A nanobody against the FtsK gamma domain, replacement by replacement

An isoleucine on a loop of the target offers a hydrophobic side chain among mostly polar neighbours, and the starting nanobody gathers around it. The target is an FtsK gamma domain-containing protein from the Bacillus cereus group. The structures and outcomes described here all come from computation, and none has been checked at the bench.

Target sequence: MNVMKHKHMELYEAAKKHVVYRARLGEPVSVSNLQRQFRIGHTWASKIMDQLQQNRVVSAPDPITNQRVVLVNKNTI

Starting nanobody: QVKLQESGGGLVQPGGSLRLSCASSVPISSFNAMGWYRQAPGKQRELVAGITRRGKLYYADSVKGRFTISRDDAKNTVFLQMNSLTTEDTAVYYCNARTVTPLSLKLYWGQGTQVTVSS

In silico complex, binder last:
């Protein structure tokens, strides 16, 4: 496994835990929040968000409000 | 229990106008957004127009410039003004409301009102 793929996988797993945690606190899920939390650029944060959506961790953005819902495992700690 | 009731549908000639209303049994400020969907015979239901609690607007490309969504919080009502109607606008129009939190989405639907555009 090359170094860049390993770093991406670690970031993805951390982002998954982060969005679930934020949702439990009633905090919105956004690309901007991922950028701030992980100190990454918009392109990388967007790829992480797309992957979270593809894996059904988060919903697609609502077509009117643009808000996302966290879909997985409200009991995960 | 949330109830949405549409009115204002009917038969109209091409080029004509209609105004749809959707009355809510609860304050519409309790929803994150409301909107209008439509379903023509043999087609899937599609989002036509939406409005958020704060007044942000959405329109499908097919209706931009012809349709206007608006809300009146005091009357607990959302409106769809439809101008320059064509036969392609013929459908059942459904009012929709939604509450969105980071953990849940809840959708509420009216029963629909028929709009028919015909000569």
């Amino acid at each position: 496994m090359n170094v860049m793929k390993h770093k991406h996988m670690e970031l993805y797993e951390a982002a998954k835990k982060h969005v679930v945690y934020r949702a439990r606190l009633g905090e919105p899920v956004s690309v901007s929040n991922l950028q701030r939390q992980f100190r990454i650029g918009h392109t990388w944060a967007s790829k992480i968000m797309d992957q979270l959506q593809q894996n059904r961790v988060v919903s697609a953005p609502d077509p009117i409000t643009n808000q996302r819902v966290v879909l997985v495992n409200k009991n995960t700690i | 229990q949330v109830k949405l009731q549409e009115s204002g549908g009917g038969l109209v000639q091409p080029g004509g106008s209609l105004r749809l209303s959707c009355a809510s049994s609860v304050p519409i400020s309790s929803f994150n957004a409301m909107g209008w969907y439509r379903q023509a015979p043999g087609k899937q239901r599609e989002l036509v127009a939406g409005i958020t609690r704060r007044g942000k607007l959405y329109y499908a490309d097919s209706v931009k410039g012809r349709f206007t969504i608006s809300r009146d919080d005091a009357k607990n009502t959302v409106f769809l003004q439809m101008n320059s109607l064509t036969t392609e606008d013929t459908a059942v129009y459904y009012c929709n409301a939604r509450t969105v939190t980071p953990l849940s989405l809840k959708l509420y639907w009216g029963q629909g009102t028929q709009v028919t555009v015909s000569s």

Residues are numbered sequentially along each chain, with no antibody numbering scheme. The isoleucine is the target's Ile64, and it meets the binder's Ala33 (CDR1), Leu47 (framework) and Thr52 (CDR2). In CDR3, Arg98 forms a salt bridge with the target's Asp62, while Pro102 and Leu103 reach the target's Ala23 at the end of a helix. Each mutant is made from the best design so far and compared with it.

The Asn32→Ser + Tyr58→Lys mutant is predicted to gain affinity for the target. In CDR2, Tyr58 only grazes the target's Pro63, whereas lysine donates a hydrogen bond to that residue's backbone. In CDR1, the smaller Ser32 keeps a light touch on the target's Thr65, and elsewhere the binder's Arg98 settles against Ile64. The hydrogen bond is a plausible source of the gain, although the replacements are not tried separately. Both are carried forward.

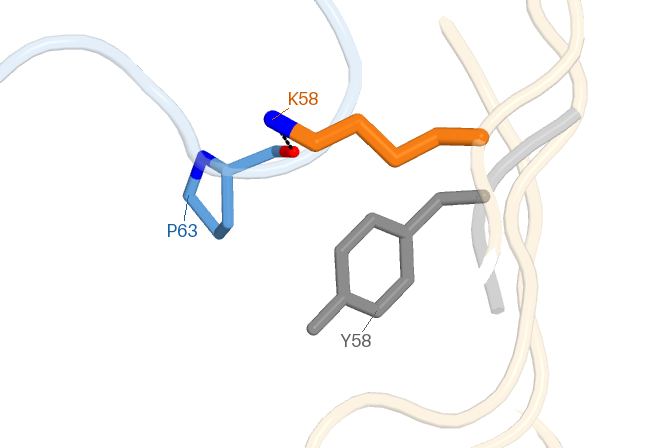
Tyr58→Lys beside the target's Pro63, with the old side chain in gray, the new one in orange and target residues in blue. These views use one predicted model apiece and draw its polar contacts as dashes; the discussion ignores those that don't recur across predictions.

Predicted binding after Ser29→Thr is on par with that of the best design so far. Neither side chain makes lasting contact with the target from this CDR1 position, so the extra methyl group presumably has nothing to act on. Serine stays.

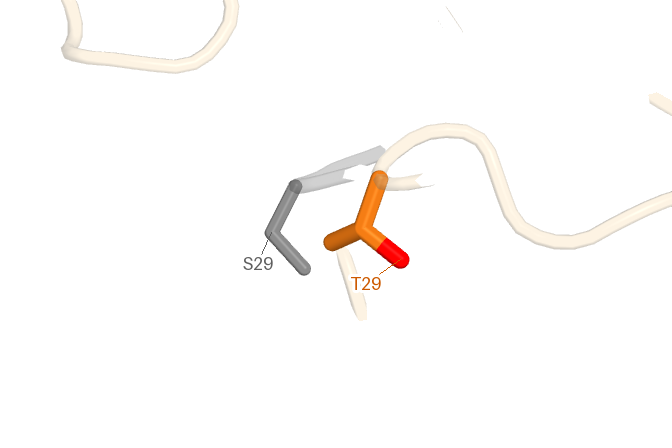
Ser29→Thr, with no target residue near enough to be drawn.

The computed affinity of Thr99→Arg + Val100→Ile, set against the best design so far, comes out ahead. Position 99 in CDR3 has no stable target contact before or after. Val100 rests only on the target's Gln67, while isoleucine, one carbon larger, also reaches Asp62 and Thr65. Fuller packing against this loop is the likelier explanation, but an indirect effect of Arg99 remains possible. Both replacements are kept.

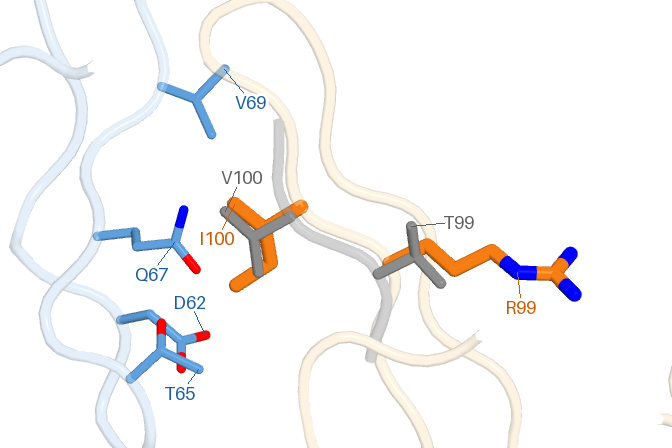
Thr99→Arg and Val100→Ile with the target's Asp62, Thr65, Gln67 and Val69.

Consider Gly50→Val + Ser104→Arg, which is predicted to worsen binding greatly. In CDR2, valine presses on the target's Ile64, which glycine only skims. Meanwhile, the binder's Ala33 loses its packing with Ile64, Thr52 with Thr65, and Arg98 with Asp62. Position 104 in CDR3 remains marginal to the target's Val69. Valine may be filling space the target loop needs, which would show how a new contact can cost existing ones. The pair is dropped.

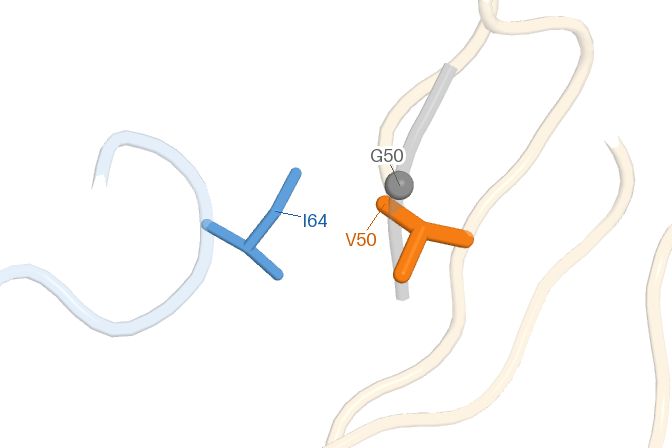
Gly50→Val next to the target's Ile64.

The Lys58→Met + Pro102→Met mutant is expected to lose affinity. Methionine cannot donate the hydrogen bond that Lys58 makes to the backbone of the target's Pro63. Met102 preserves proline's contacts with the target's Ala23, Gly26 and Glu27 and its main-chain hydrogen bond with Val70, and adds Pro28. The missing lysine bond could explain the loss, but so could removing proline's rigid ring. Neither replacement is kept.

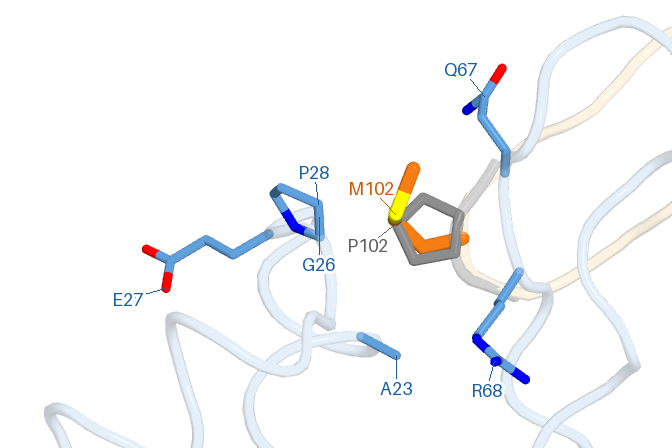
Pro102→Met among the target's Ala23, Gly26, Glu27, Pro28, Gln67 and Arg68.

Modelled binding after Leu105→Lys is better than that of the best design so far. Leucine at this CDR3 position hardly reaches the target's Val69, whereas lysine forms a salt bridge with Asp62, the acidic residue already paired with the binder's Arg98. As a lone replacement, it can take the credit, and the new charge pairing is the probable reason. Lys105 is carried forward.

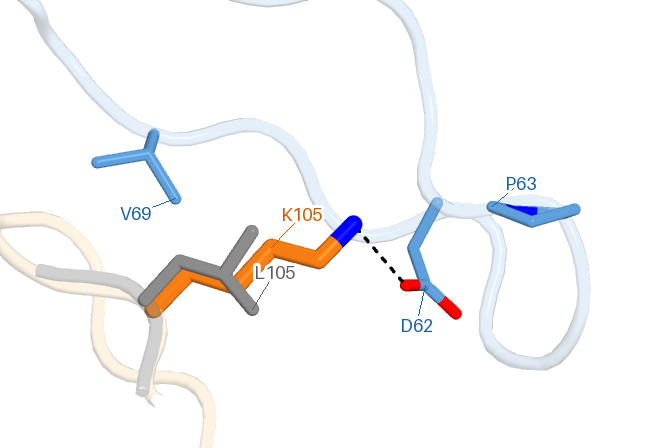
Leu105→Lys with the target's Asp62, Pro63 and Val69.

The predicted affinity of Pro102→Tyr + Ser104→Leu falls far behind that of the best design so far. Tyrosine retains proline's contacts and extends to the target's Pro28, while Leu104 is as peripheral to Val69 as serine. The contacts do not account for so large a drop. The mutant is set aside.

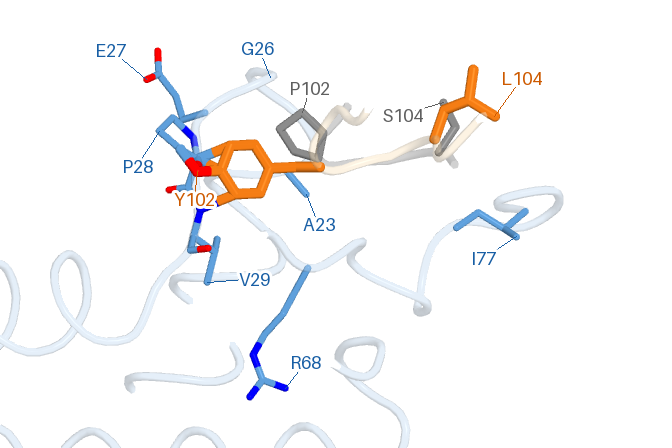
Pro102→Tyr and Ser104→Leu near the target's Ala23, Gly26, Glu27, Pro28, Val29, Arg68 and Ile77.

Take Pro102→Leu, which the modelling says weakens binding sharply. Again the old contacts survive and the target's Pro28 is added, but this time no second replacement clouds the result. Proline restricts its own backbone, so a reasonable inference is that it holds CDR3 in a shape suited to the target, which extra surface contact cannot make up for. Pro102 stays.

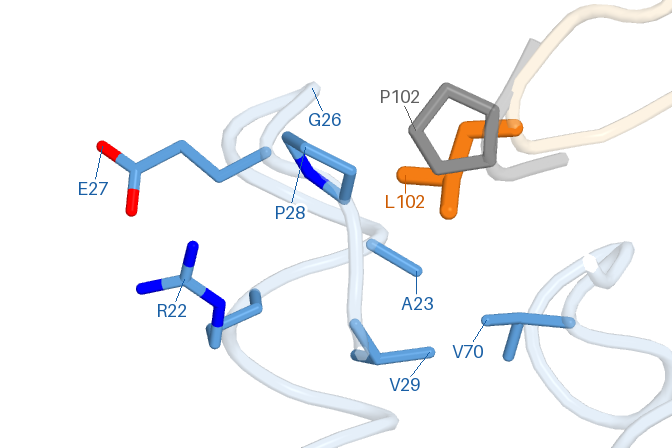
Pro102→Leu beside the target's Ala23, Gly26, Glu27, Pro28 and Val70.

The Ala33→Ser mutant is predicted to lose affinity. Serine still lies against the target's Ile64, but the binder's Arg98 loses its packing with Asp62 and Ile64, and the salt bridge from Lys105 to Asp62 disappears. A hydroxyl beside a hydrophobic side chain may be enough to unsettle this cluster. Alanine is retained.

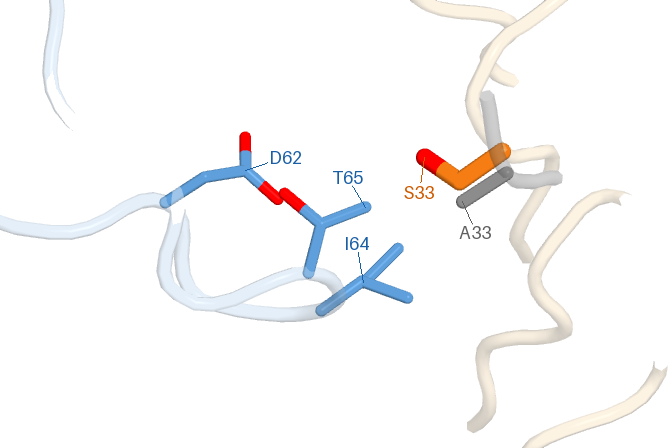
Ala33→Ser with the target's Asp62, Ile64 and Thr65.

Computed binding after Thr52→Gln + Lys58→Trp is much worse than that of the best design so far. Thr52 normally nestles against the target's Ile64 and Thr65, and Lys58 bonds to the backbone of Pro63. The mutant cannot be placed reliably on the target, so its contacts are unknown. Crowding by the larger side chains is one possibility. Both replacements are discarded.

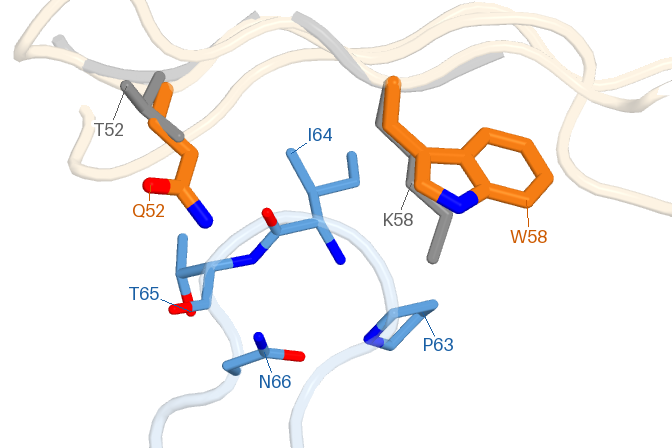
Thr52→Gln and Lys58→Trp, laid onto the earlier design's pose, with the target's Pro63, Ile64, Thr65 and Asn66.

Set against the best design so far, the expected affinity of Leu103→Arg comes out behind. By this stage Leu103 lies against the target's Lys74 as well as Ala23, and its backbone hydrogen-bonds to Lys74. Arginine keeps the Ala23 contact and bonds to the backbone of Lys74, but no longer packs with that residue. Leucine probably suits the lysine's hydrocarbon stem better than another positive side chain does, and it stays.

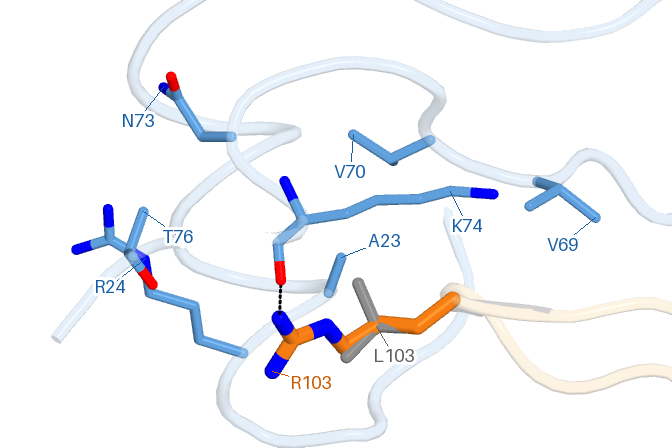
Leu103→Arg near the target's Ala23, Arg24, Val69, Val70 and Lys74.

Consider Gly50→Gln + Ile51→Leu, which is predicted to weaken binding severely. Both original CDR2 residues sit just within reach of the target's Ile64, and the mutant yields no trustworthy bound arrangement. As with valine, a side chain at position 50 may leave too little room, though Leu51 could also contribute. The pair is dropped.

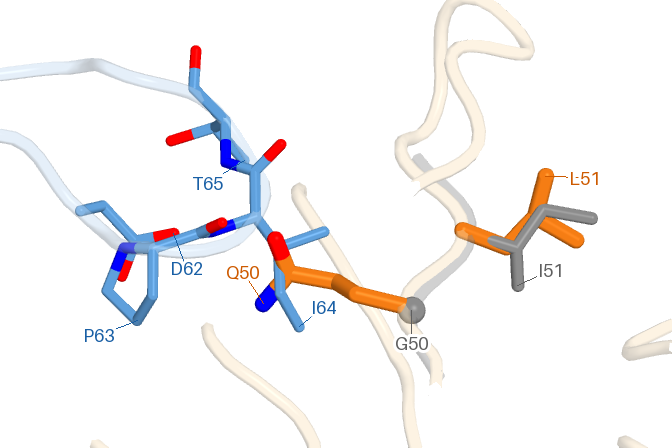
Gly50→Gln and Ile51→Leu, overlaid on the earlier design's pose, with the target's Asp62, Pro63, Ile64 and Thr65.

The Leu103→Ala mutant is expected to lose a great deal of affinity. Alanine gives up the packing with the target's Ala23 and Lys74 and the hydrogen bond, leaving only faint contact with Val69 and Lys74. Together with the milder loss for arginine, this suggests that the position needs bulk, preferably nonpolar. Leucine remains.

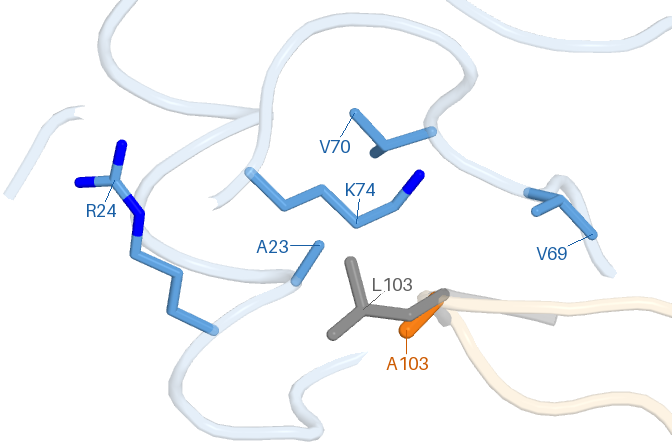
Leu103→Ala with the target's Ala23, Arg24, Val69, Val70 and Lys74.

Predicted binding after Ser32→His is worse than that of the best design so far. Here serine brushes the target's Thr65 and Gln67, and histidine brushes only Thr65. Such light contacts explain little, though the ring may fit less comfortably at this edge. Serine is kept.

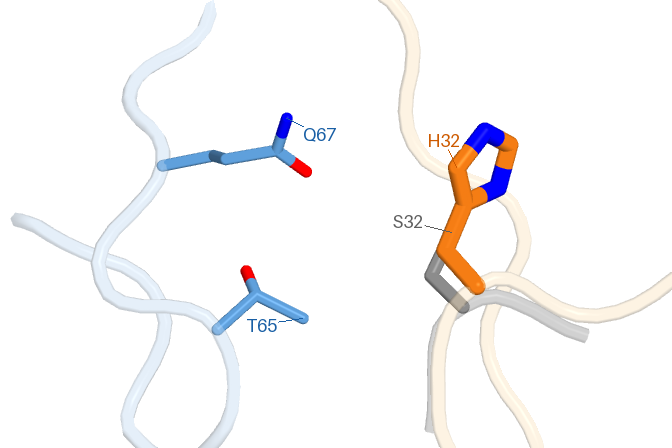
Ser32→His beside the target's Thr65 and Gln67.

The modelled affinity of Ile100→Leu + Ser104→Arg trails that of the best design so far. Leucine meets the same target residues as isoleucine (Asp62, Thr65 and Gln67), and Arg104 still only skirts Val69. The contacts leave open whether the altered branching or the added arginine is responsible. Neither is adopted.

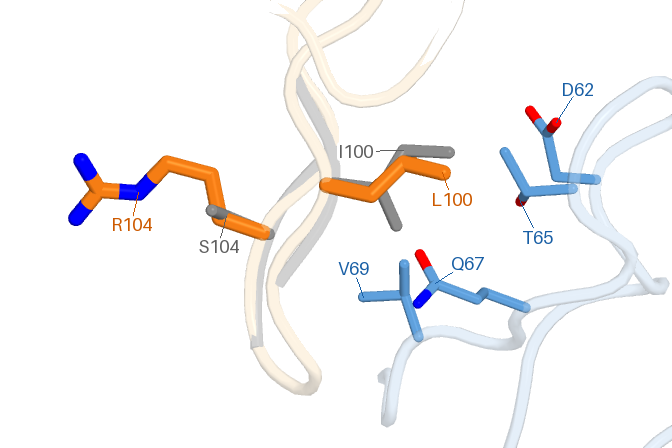
Ile100→Leu and Ser104→Arg with the target's Asp62, Thr65, Gln67 and Val69.

Take Ile51→Leu + Pro102→Tyr, which is computed to worsen binding greatly. Position 51 stays at the fringe of the target's Ile64, and tyrosine reproduces proline's contacts, including the hydrogen bond with Val70. The result fits the idea that proline matters for loop shape, without excluding a cost from Leu51. This pair is also left behind.

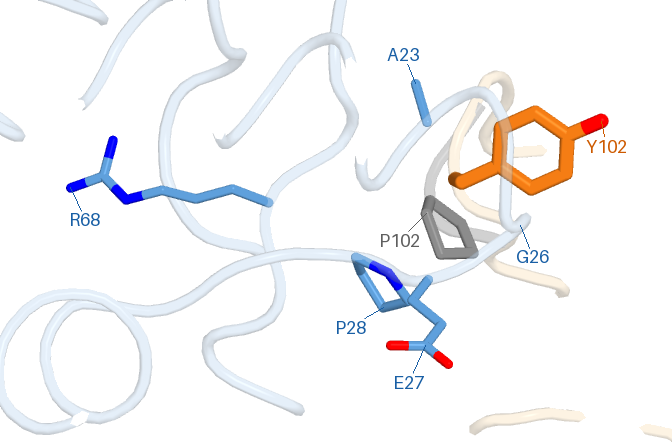
Pro102→Tyr near the target's Ala23, Gly26, Glu27, Pro28 and Arg68.

The best design overall carries Asn32→Ser + Tyr58→Lys + Thr99→Arg + Val100→Ile + Leu105→Lys. It is predicted to bind far better than the starting nanobody, and its interface is modelled with confidence.

Final nanobody: QVKLQESGGGLVQPGGSLRLSCASSVPISSFSAMGWYRQAPGKQRELVAGITRRGKLKYADSVKGRFTISRDDAKNTVFLQMNSLTTEDTAVYYCNARRITPLSKKLYWGQGTQVTVSS

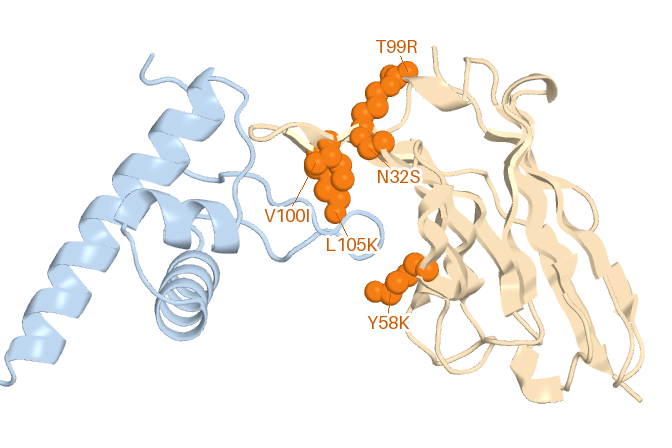
The whole final complex, with the target in pale blue, the binder in pale orange and the side chains that differ from the start as orange spheres.

The predictions favor a binder that surrounds the target's Ile64 without crowding it, using Ala33, Leu47 and Thr52 and leaving glycine at position 50. They favor positive side chains at 98 and 105 for the target's Asp62, a hydrogen-bond donor such as Lys58 for the backbone of Pro63, and isoleucine at 100 against Asp62, Thr65 and Gln67. Near the target's Ala23, they favor a rigid Pro102, whose backbone bonds to Val70, followed by a bulky, nonpolar Leu103 against Lys74.

They weigh against replacing Pro102, shrinking or charging Leu103, adding a hydroxyl at 33 and putting histidine at 32. Larger side chains at 50 and 52 also look risky, although these appear only in paired replacements, as do the arginine and leucine at 104 that find no new contact.